Designing a Small Binder for a Transcriptional Regulator

Our target is a transcriptional regulator, or possibly one domain of it: MRCHHITPNTLPEHHDLPLPRTAEEGTSQSPDDFAVTDDDCAIRQWDTRFDCEVRQVLDRIADKWSLLVIALLDRRPLRFSELRRAVGGISQRMLTVTLRQLERDGLVERTVHQVVPPRVDYALTGLGRGLHGAVQSLVSWVEAHQDDIAGARARYDERVG

We start from this minibinder: MSPSDEKYRAMLEQLLPAIAEAEAILSKQLRRSGSEDAEVIREYLDALDDMWDYVVSELEALQ

A model of the two together, with the target as the first chain:
Amino acid sequence: MRCHHITPNTLPEHHDLPLPRTAEEGTSQSPDDFAVTDDDCAIRQWDTRFDCEVRQVLDRIADKWSLLVIALLDRRPLRFSELRRAVGGISQRMLTVTLRQLERDGLVERTVHQVVPPRVDYALTGLGRGLHGAVQSLVSWVEAHQDDIAGARARYDERVG
Amino acid sequence: MSPSDEKYRAMLEQLLPAIAEAEAILSKQLRRSGSEDAEVIREYLDALDDMWDYVVSELEALQ
């Protein structure tokens, strides 16, 4: 099985940053351990040499445009122009790339209504709503720990300026 | 690609710069307009943006 990761989401600057080991205290040890476990893709989320559907979907979580589009579509189906206006600052090209990637991952569906002129709607799939819900759980965790995070930042900033 | 697909592709390729030109004209007029006229112009700009999305999708399907 192959998780293809040759820049399906080609431009976002913040997507470049490797994430710190935020929840990575798991049992992962070595490449051979990855090869022998039955839950393999969940453990290998930080291994860029391993192309799988899990890694590709996690790249969507790290992509600022994808999460905004998913959040907007959680409310109702939208046209391209409505998405572009609501996201703010996204170009036609970037929105196209974002929607194609979400569609390829099965998170968004595109429907063409046969009228004149054609009307095209984008909507979340059931899978897309599930992902949005998982992302909201992560947001809730951050909100619950805001004071601890702020305290840690303040101590760090006092030492380094 | 068939001859009819080639004609369709050529038509779609001509539409992209026409859409861009119309968008430029309407954007300029939007800056001049009163509130009711601005709403109508925004509706046209939205329609052009949606048409652009459709045309690009059709061109991708012909590649």

Every structure and binding outcome here comes from prediction, and none from measurement.

We begin with S57Q, which, per the model, probably leaves recognition of the target intact. The serine, on the binder's second helix, hydrogen-bonds to the target's R100 and R110, while glutamine simply rests against R110. The trade appears even, and the starting sequence remains our working design.

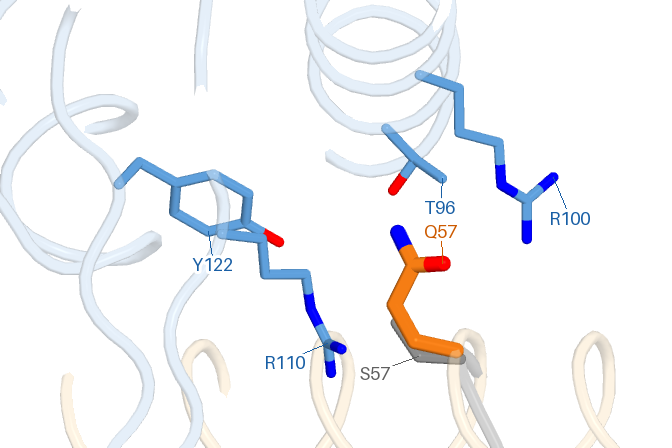
S57Q near target T96, R100, R110 and Y122, with the old side chain gray, the new one orange and target residues blue. Only one of the repeated predictions is pictured each time, with dashes for its possible hydrogen bonds; some don't hold up in repeat predictions, and the text doesn't count them.

Next come A10K and Q29E, whose predicted effect on binding is strongly unfavorable. The model can no longer place the binder with confidence. Both positions lie on the first helix and had no lasting hold on the target, so the contacts offer no explanation.

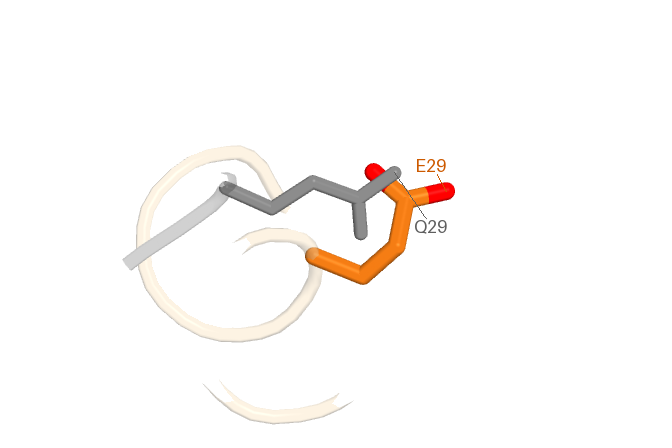
Q29E, with no target residue near enough to draw.

Modeling suggests that with D50M and S57D the binder loses much of its affinity. Again no reliable complex emerges. On the second helix, D50 had formed a salt bridge with target R79 and hydrogen bonds with S81 and the nearby backbone. Methionine cannot reproduce that network, a plausible cause, although S57D may share the blame.

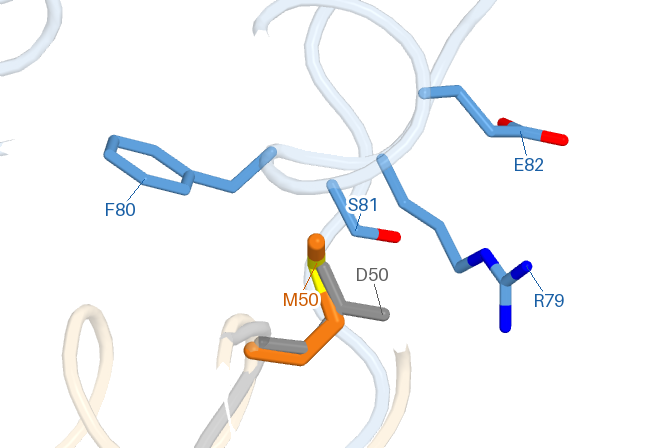
D50M, laid onto the earlier design's pose, with target R79, F80, S81 and E82.

Judged against the working design, A20Q with L45I improves predicted binding. On the first helix, glutamine reaches target Q92 with a hydrogen bond that alanine could not make, while position 45, on the second, stays out of contact. The binder's E23 and E60 gain salt bridges to R84 and R110, though its S57 lets go of R100. We cannot divide the credit, and both replacements enter the working design.

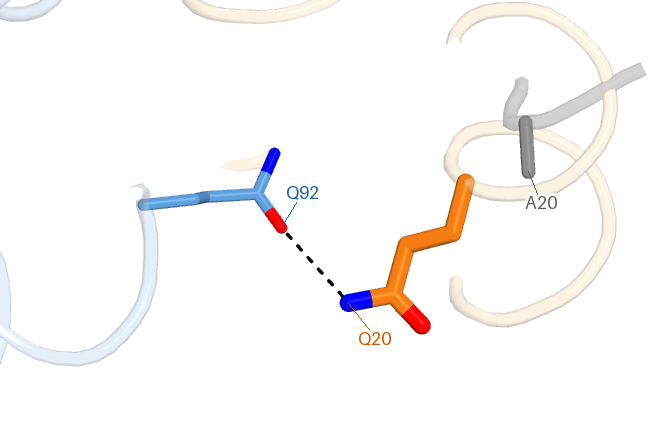
A20Q beside target Q92.

With S57I, the binder likely ranks above the working design. Serine's hydrogen bond to target R110 gives way to isoleucine lying against R110 and V120, even as binder Y54 withdraws from V112 and V120. An arginine has a greasy stem as well as a charged tip, and beside a valine it probably makes a good seat for a hydrophobic side chain. We keep I57.

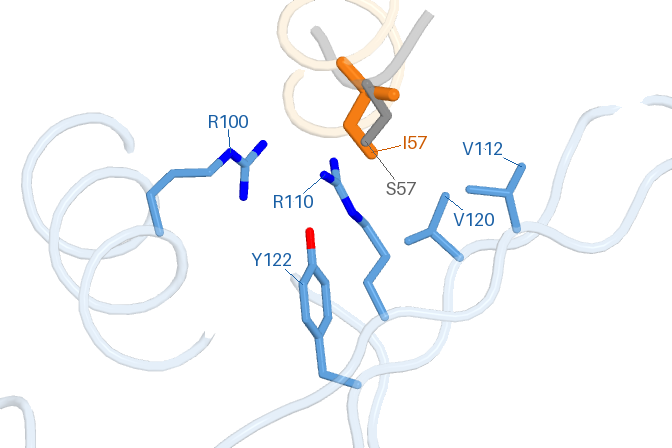
S57I among target R100, R110, V112, V120 and Y122.

Per the model, E23K probably impairs recognition. This first-helix position still hydrogen-bonds to target Q92, but its salt bridge with R84 becomes a meeting of positive charges, and binder D49 loses its own bond to Q92. Repulsion is the natural reading, so glutamate stays.

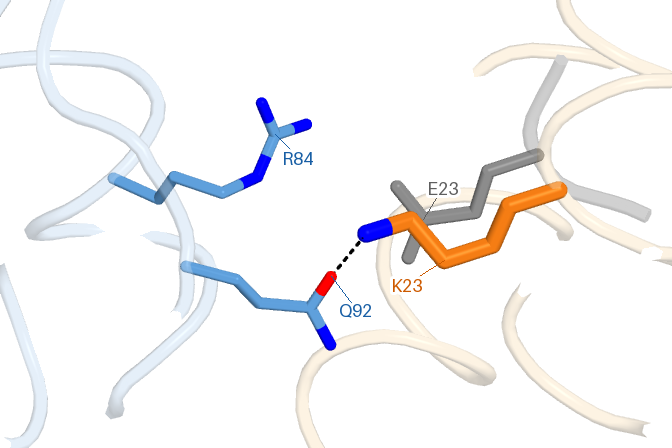
E23K facing target R84 and Q92.

For W52H, the predicted effect is unfavorable. The tryptophan, on the second helix, leans on target F80 and Q92. Histidine adds a hydrogen bond to Q92, but its smaller ring leaves F80. Elsewhere the binder loses its Q20 bond to Q92 and its D53 salt bridge to R100, and new contacts from its D50 and Y54 evidently fail to compensate. The large aromatic surface seems worth having, and we retain it.

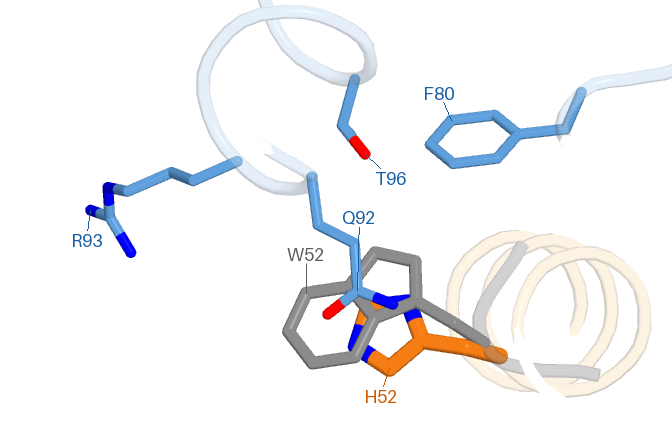
W52H with target F80, Q92, R93 and T96.

Modeling suggests that with E23D and S27Q the binder gains affinity. The shorter acid keeps the salt bridge to target R84 and now nestles against Q92 without the hydrogen bond, while Q27, further along the first helix, only grazes R84. Binder E39 picks up a salt bridge to R85, although Q20 loses its bond to Q92 and D50 sits less snugly against R79. Which replacement helps is unresolved, and both join the working design.

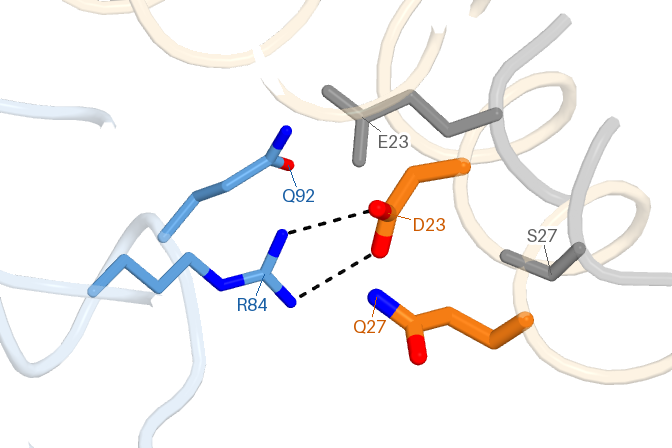
E23D and S27Q near target R84 and Q92.

Against this working design, R42S brings no real change in predicted binding. The second-helix arginine lies along target R85, which serine scarcely reaches, and the salt bridge from binder E39 to R85 disappears. Those contacts seem dispensable here, but with nothing gained we keep R42.

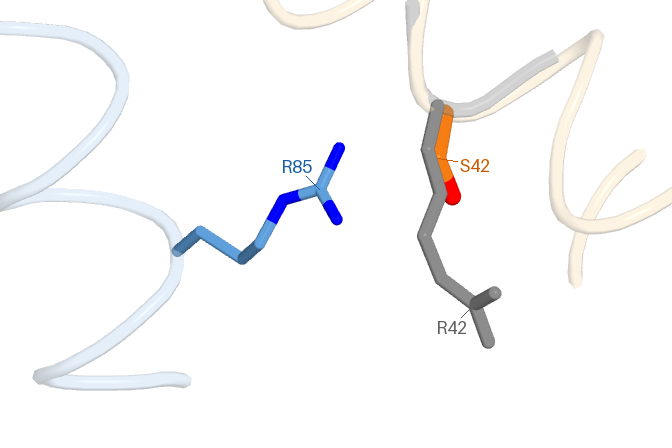
R42S beside target R85.

With S4A and R9A, the binder likely ranks alongside the working design. These first-helix positions make no persistent contact with the target before or after, which fits their indifference. Neither replacement is kept.

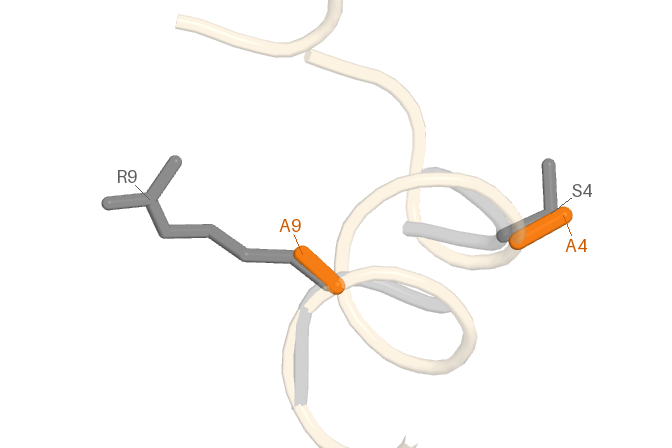
S4A and R9A, with no target residue close enough to show.

M11E, per the model, probably leaves recognition as it was. Neither methionine nor glutamate engages the target from this spot on the first helix, so the added charge presumably finds no partner. The working design stands.

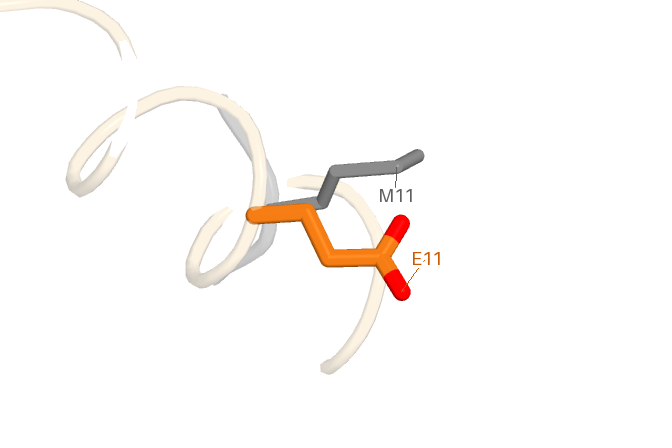
M11E, with no target residue within drawing range.

The predicted effect of Q20Y with D50Q is unfavorable. Binder position 20 only brushes target Q92 with either side chain. Q50 still touches R79 and hydrogen-bonds to S81, but gives up the salt bridge and the bond to the S81 backbone, and binder R42 now sits near the like charge of R85. Losing the acid is the likelier cause, though the pairing prevents certainty. We keep neither.

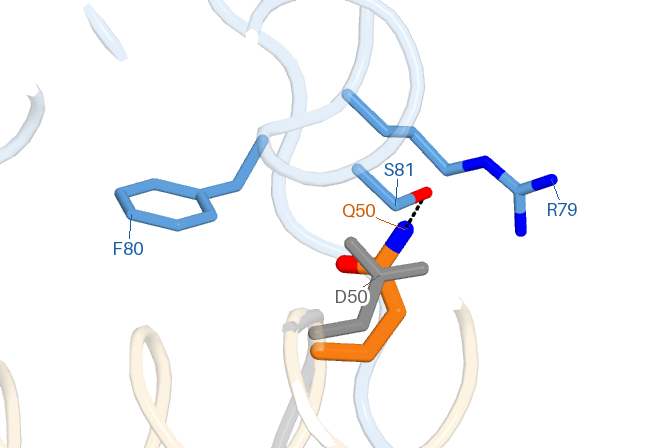
D50Q with target R79, F80 and S81.

Modeling suggests that with D53G and E60N the binder's affinity falls sharply. No trustworthy bound arrangement remains. On the second helix, D53 had touched target F80, hydrogen-bonded to Y122 and paired with R100, while E60 paired with R100 and R110. Removing both acids probably strips this basic patch of its partners, and glycine may also loosen the helix.

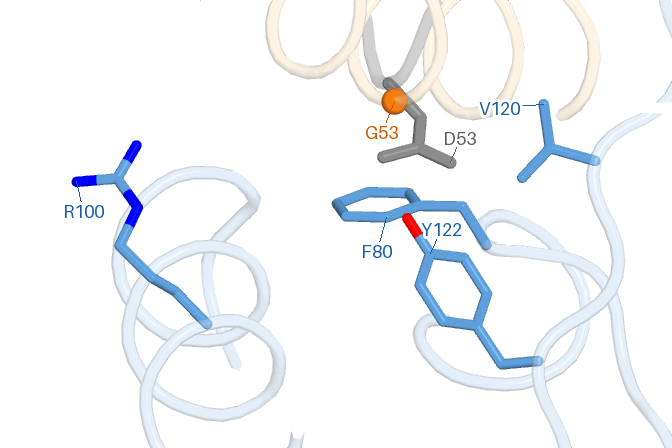
D53G with target F80, R100, V120 and Y122.

Compared with the working design, R42Q with Y54F leaves predicted binding about the same. Glutamine still lies against target R85, and phenylalanine, also on the second helix, meets P118 as tyrosine did, so the hydroxyl seems unnecessary. Binder E39 again loses its salt bridge without apparent cost. We stay with the working design.

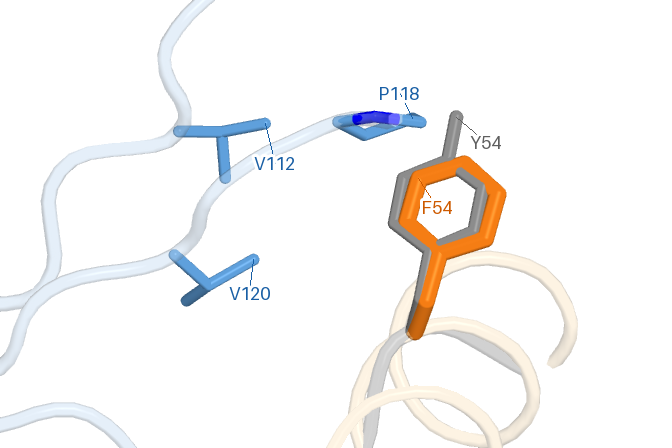
Y54F near target V112, P118 and V120.

With E39D and E60L, the binder likely ranks below the working design. The shortened acid at 39 no longer reaches target R85. Leucine at 60 still touches R100 but cannot form salt bridges with it or R110, and a new contact between binder V56 and target T96 does not make up the difference. Since the E39 bridge has vanished harmlessly before, suspicion falls mainly on E60L.

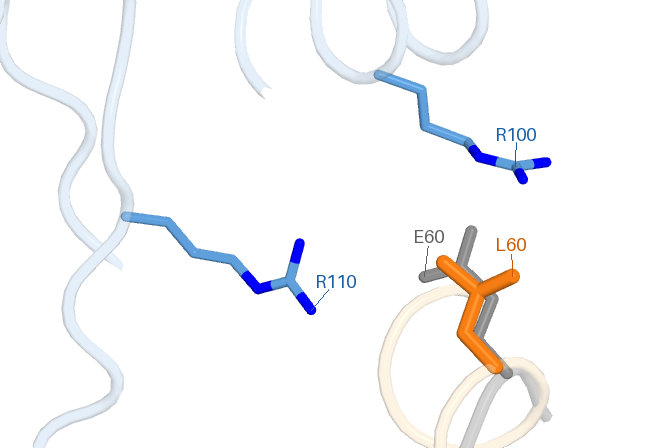
E60L beside target R100 and R110.

Per the model, D49Q probably impairs recognition severely. From the second helix, the aspartate touches target F80 and S81, pairs with R84 and hydrogen-bonds to Q92. Glutamine merely rests on R84. The binder's D23 also loses R84 and Q92, and its E39 loses R85, though D50 settles closer to R79. With a single replacement doing all this, we can infer that D49 anchors its neighborhood.

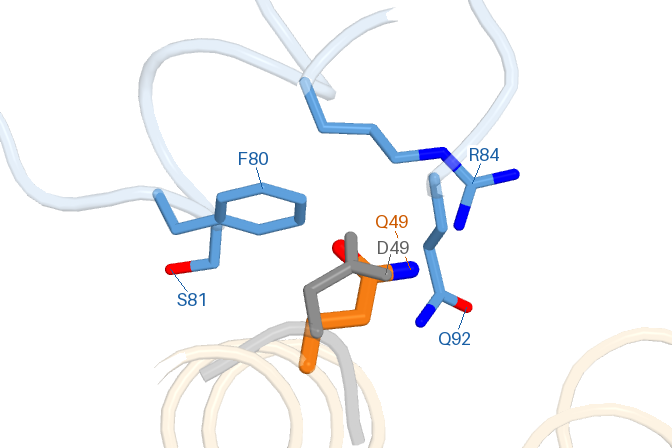
D49Q among target F80, S81, R84 and Q92.

For Y54F with I57N, the predicted effect is strongly unfavorable. F54 keeps its contact with target P118, while N57 touches R110 but abandons V120. Binder V56 gains a backbone hydrogen bond to R100, yet D53 loses its salt bridge there, and E60 and D23 fit less closely against R100 and Q92, respectively. Y54F was tolerated earlier, which points toward the loss of isoleucine.

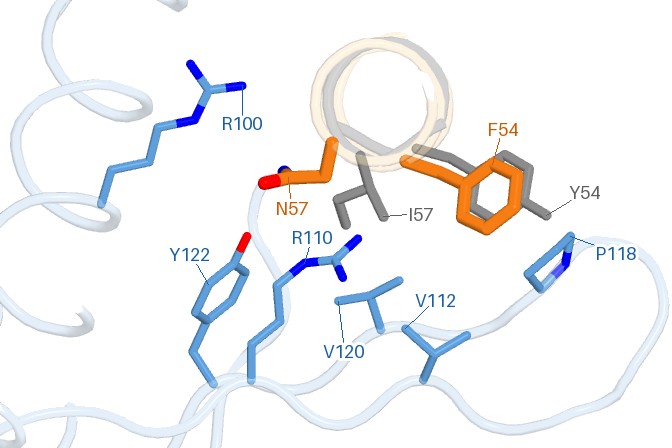
I57N and Y54F with target R100, R110, V112, P118, V120 and Y122.

Modeling suggests that with R42E and I57Q the binder loses a great deal of affinity. E42 forms a salt bridge with target R85 as binder E39 loses its own. Q57 only skims R100, R110, V112 and V120, where isoleucine sat firmly against R110 and V120. Glutamine was no better than serine at the outset, so giving up hydrophobic contact is a plausible cause, although R42E is never tested alone.

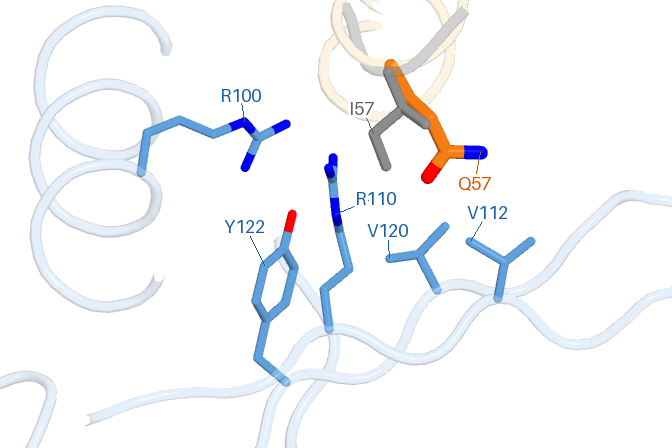
I57Q among target R100, R110, V112, V120 and Y122.

Our best design therefore carries A20Q, E23D, S27Q, L45I and S57I. It has a confidently modeled interface and is predicted to bind far better than the start: MSPSDEKYRAMLEQLLPAIQEADAILQKQLRRSGSEDAEVIREYIDALDDMWDYVVIELEALQ

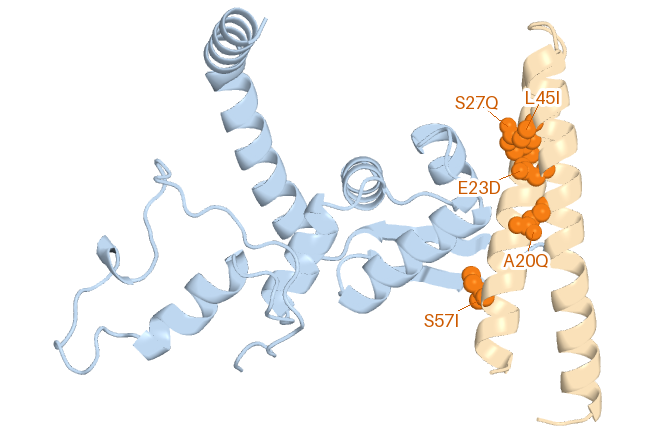
The final complex, with the target pale blue, the binder pale orange and side chains that differ from the start as orange spheres.

So what does this target want? The predictions favor a helix that presents acids to its arginines. The clearest case is binder D49 at target R84, supported by an acid at 23 on the neighboring helix. Paired replacements also argue for D50 at R79 and S81, and for D53 and E60 around R100 and R110. Binder D46 pairs with R85 but is never varied.

Among those charges, the predictions favor nonpolar contact: tryptophan at binder position 52 against target F80, and isoleucine at 57 against R110 and V120. Either tyrosine or phenylalanine at 54 seems to suit P118, and positions 4, 9, 11 and 42 show some freedom. They disfavor a positive charge facing R84, neutralizing the central acids, a smaller ring at 52 and a polar side chain at 57.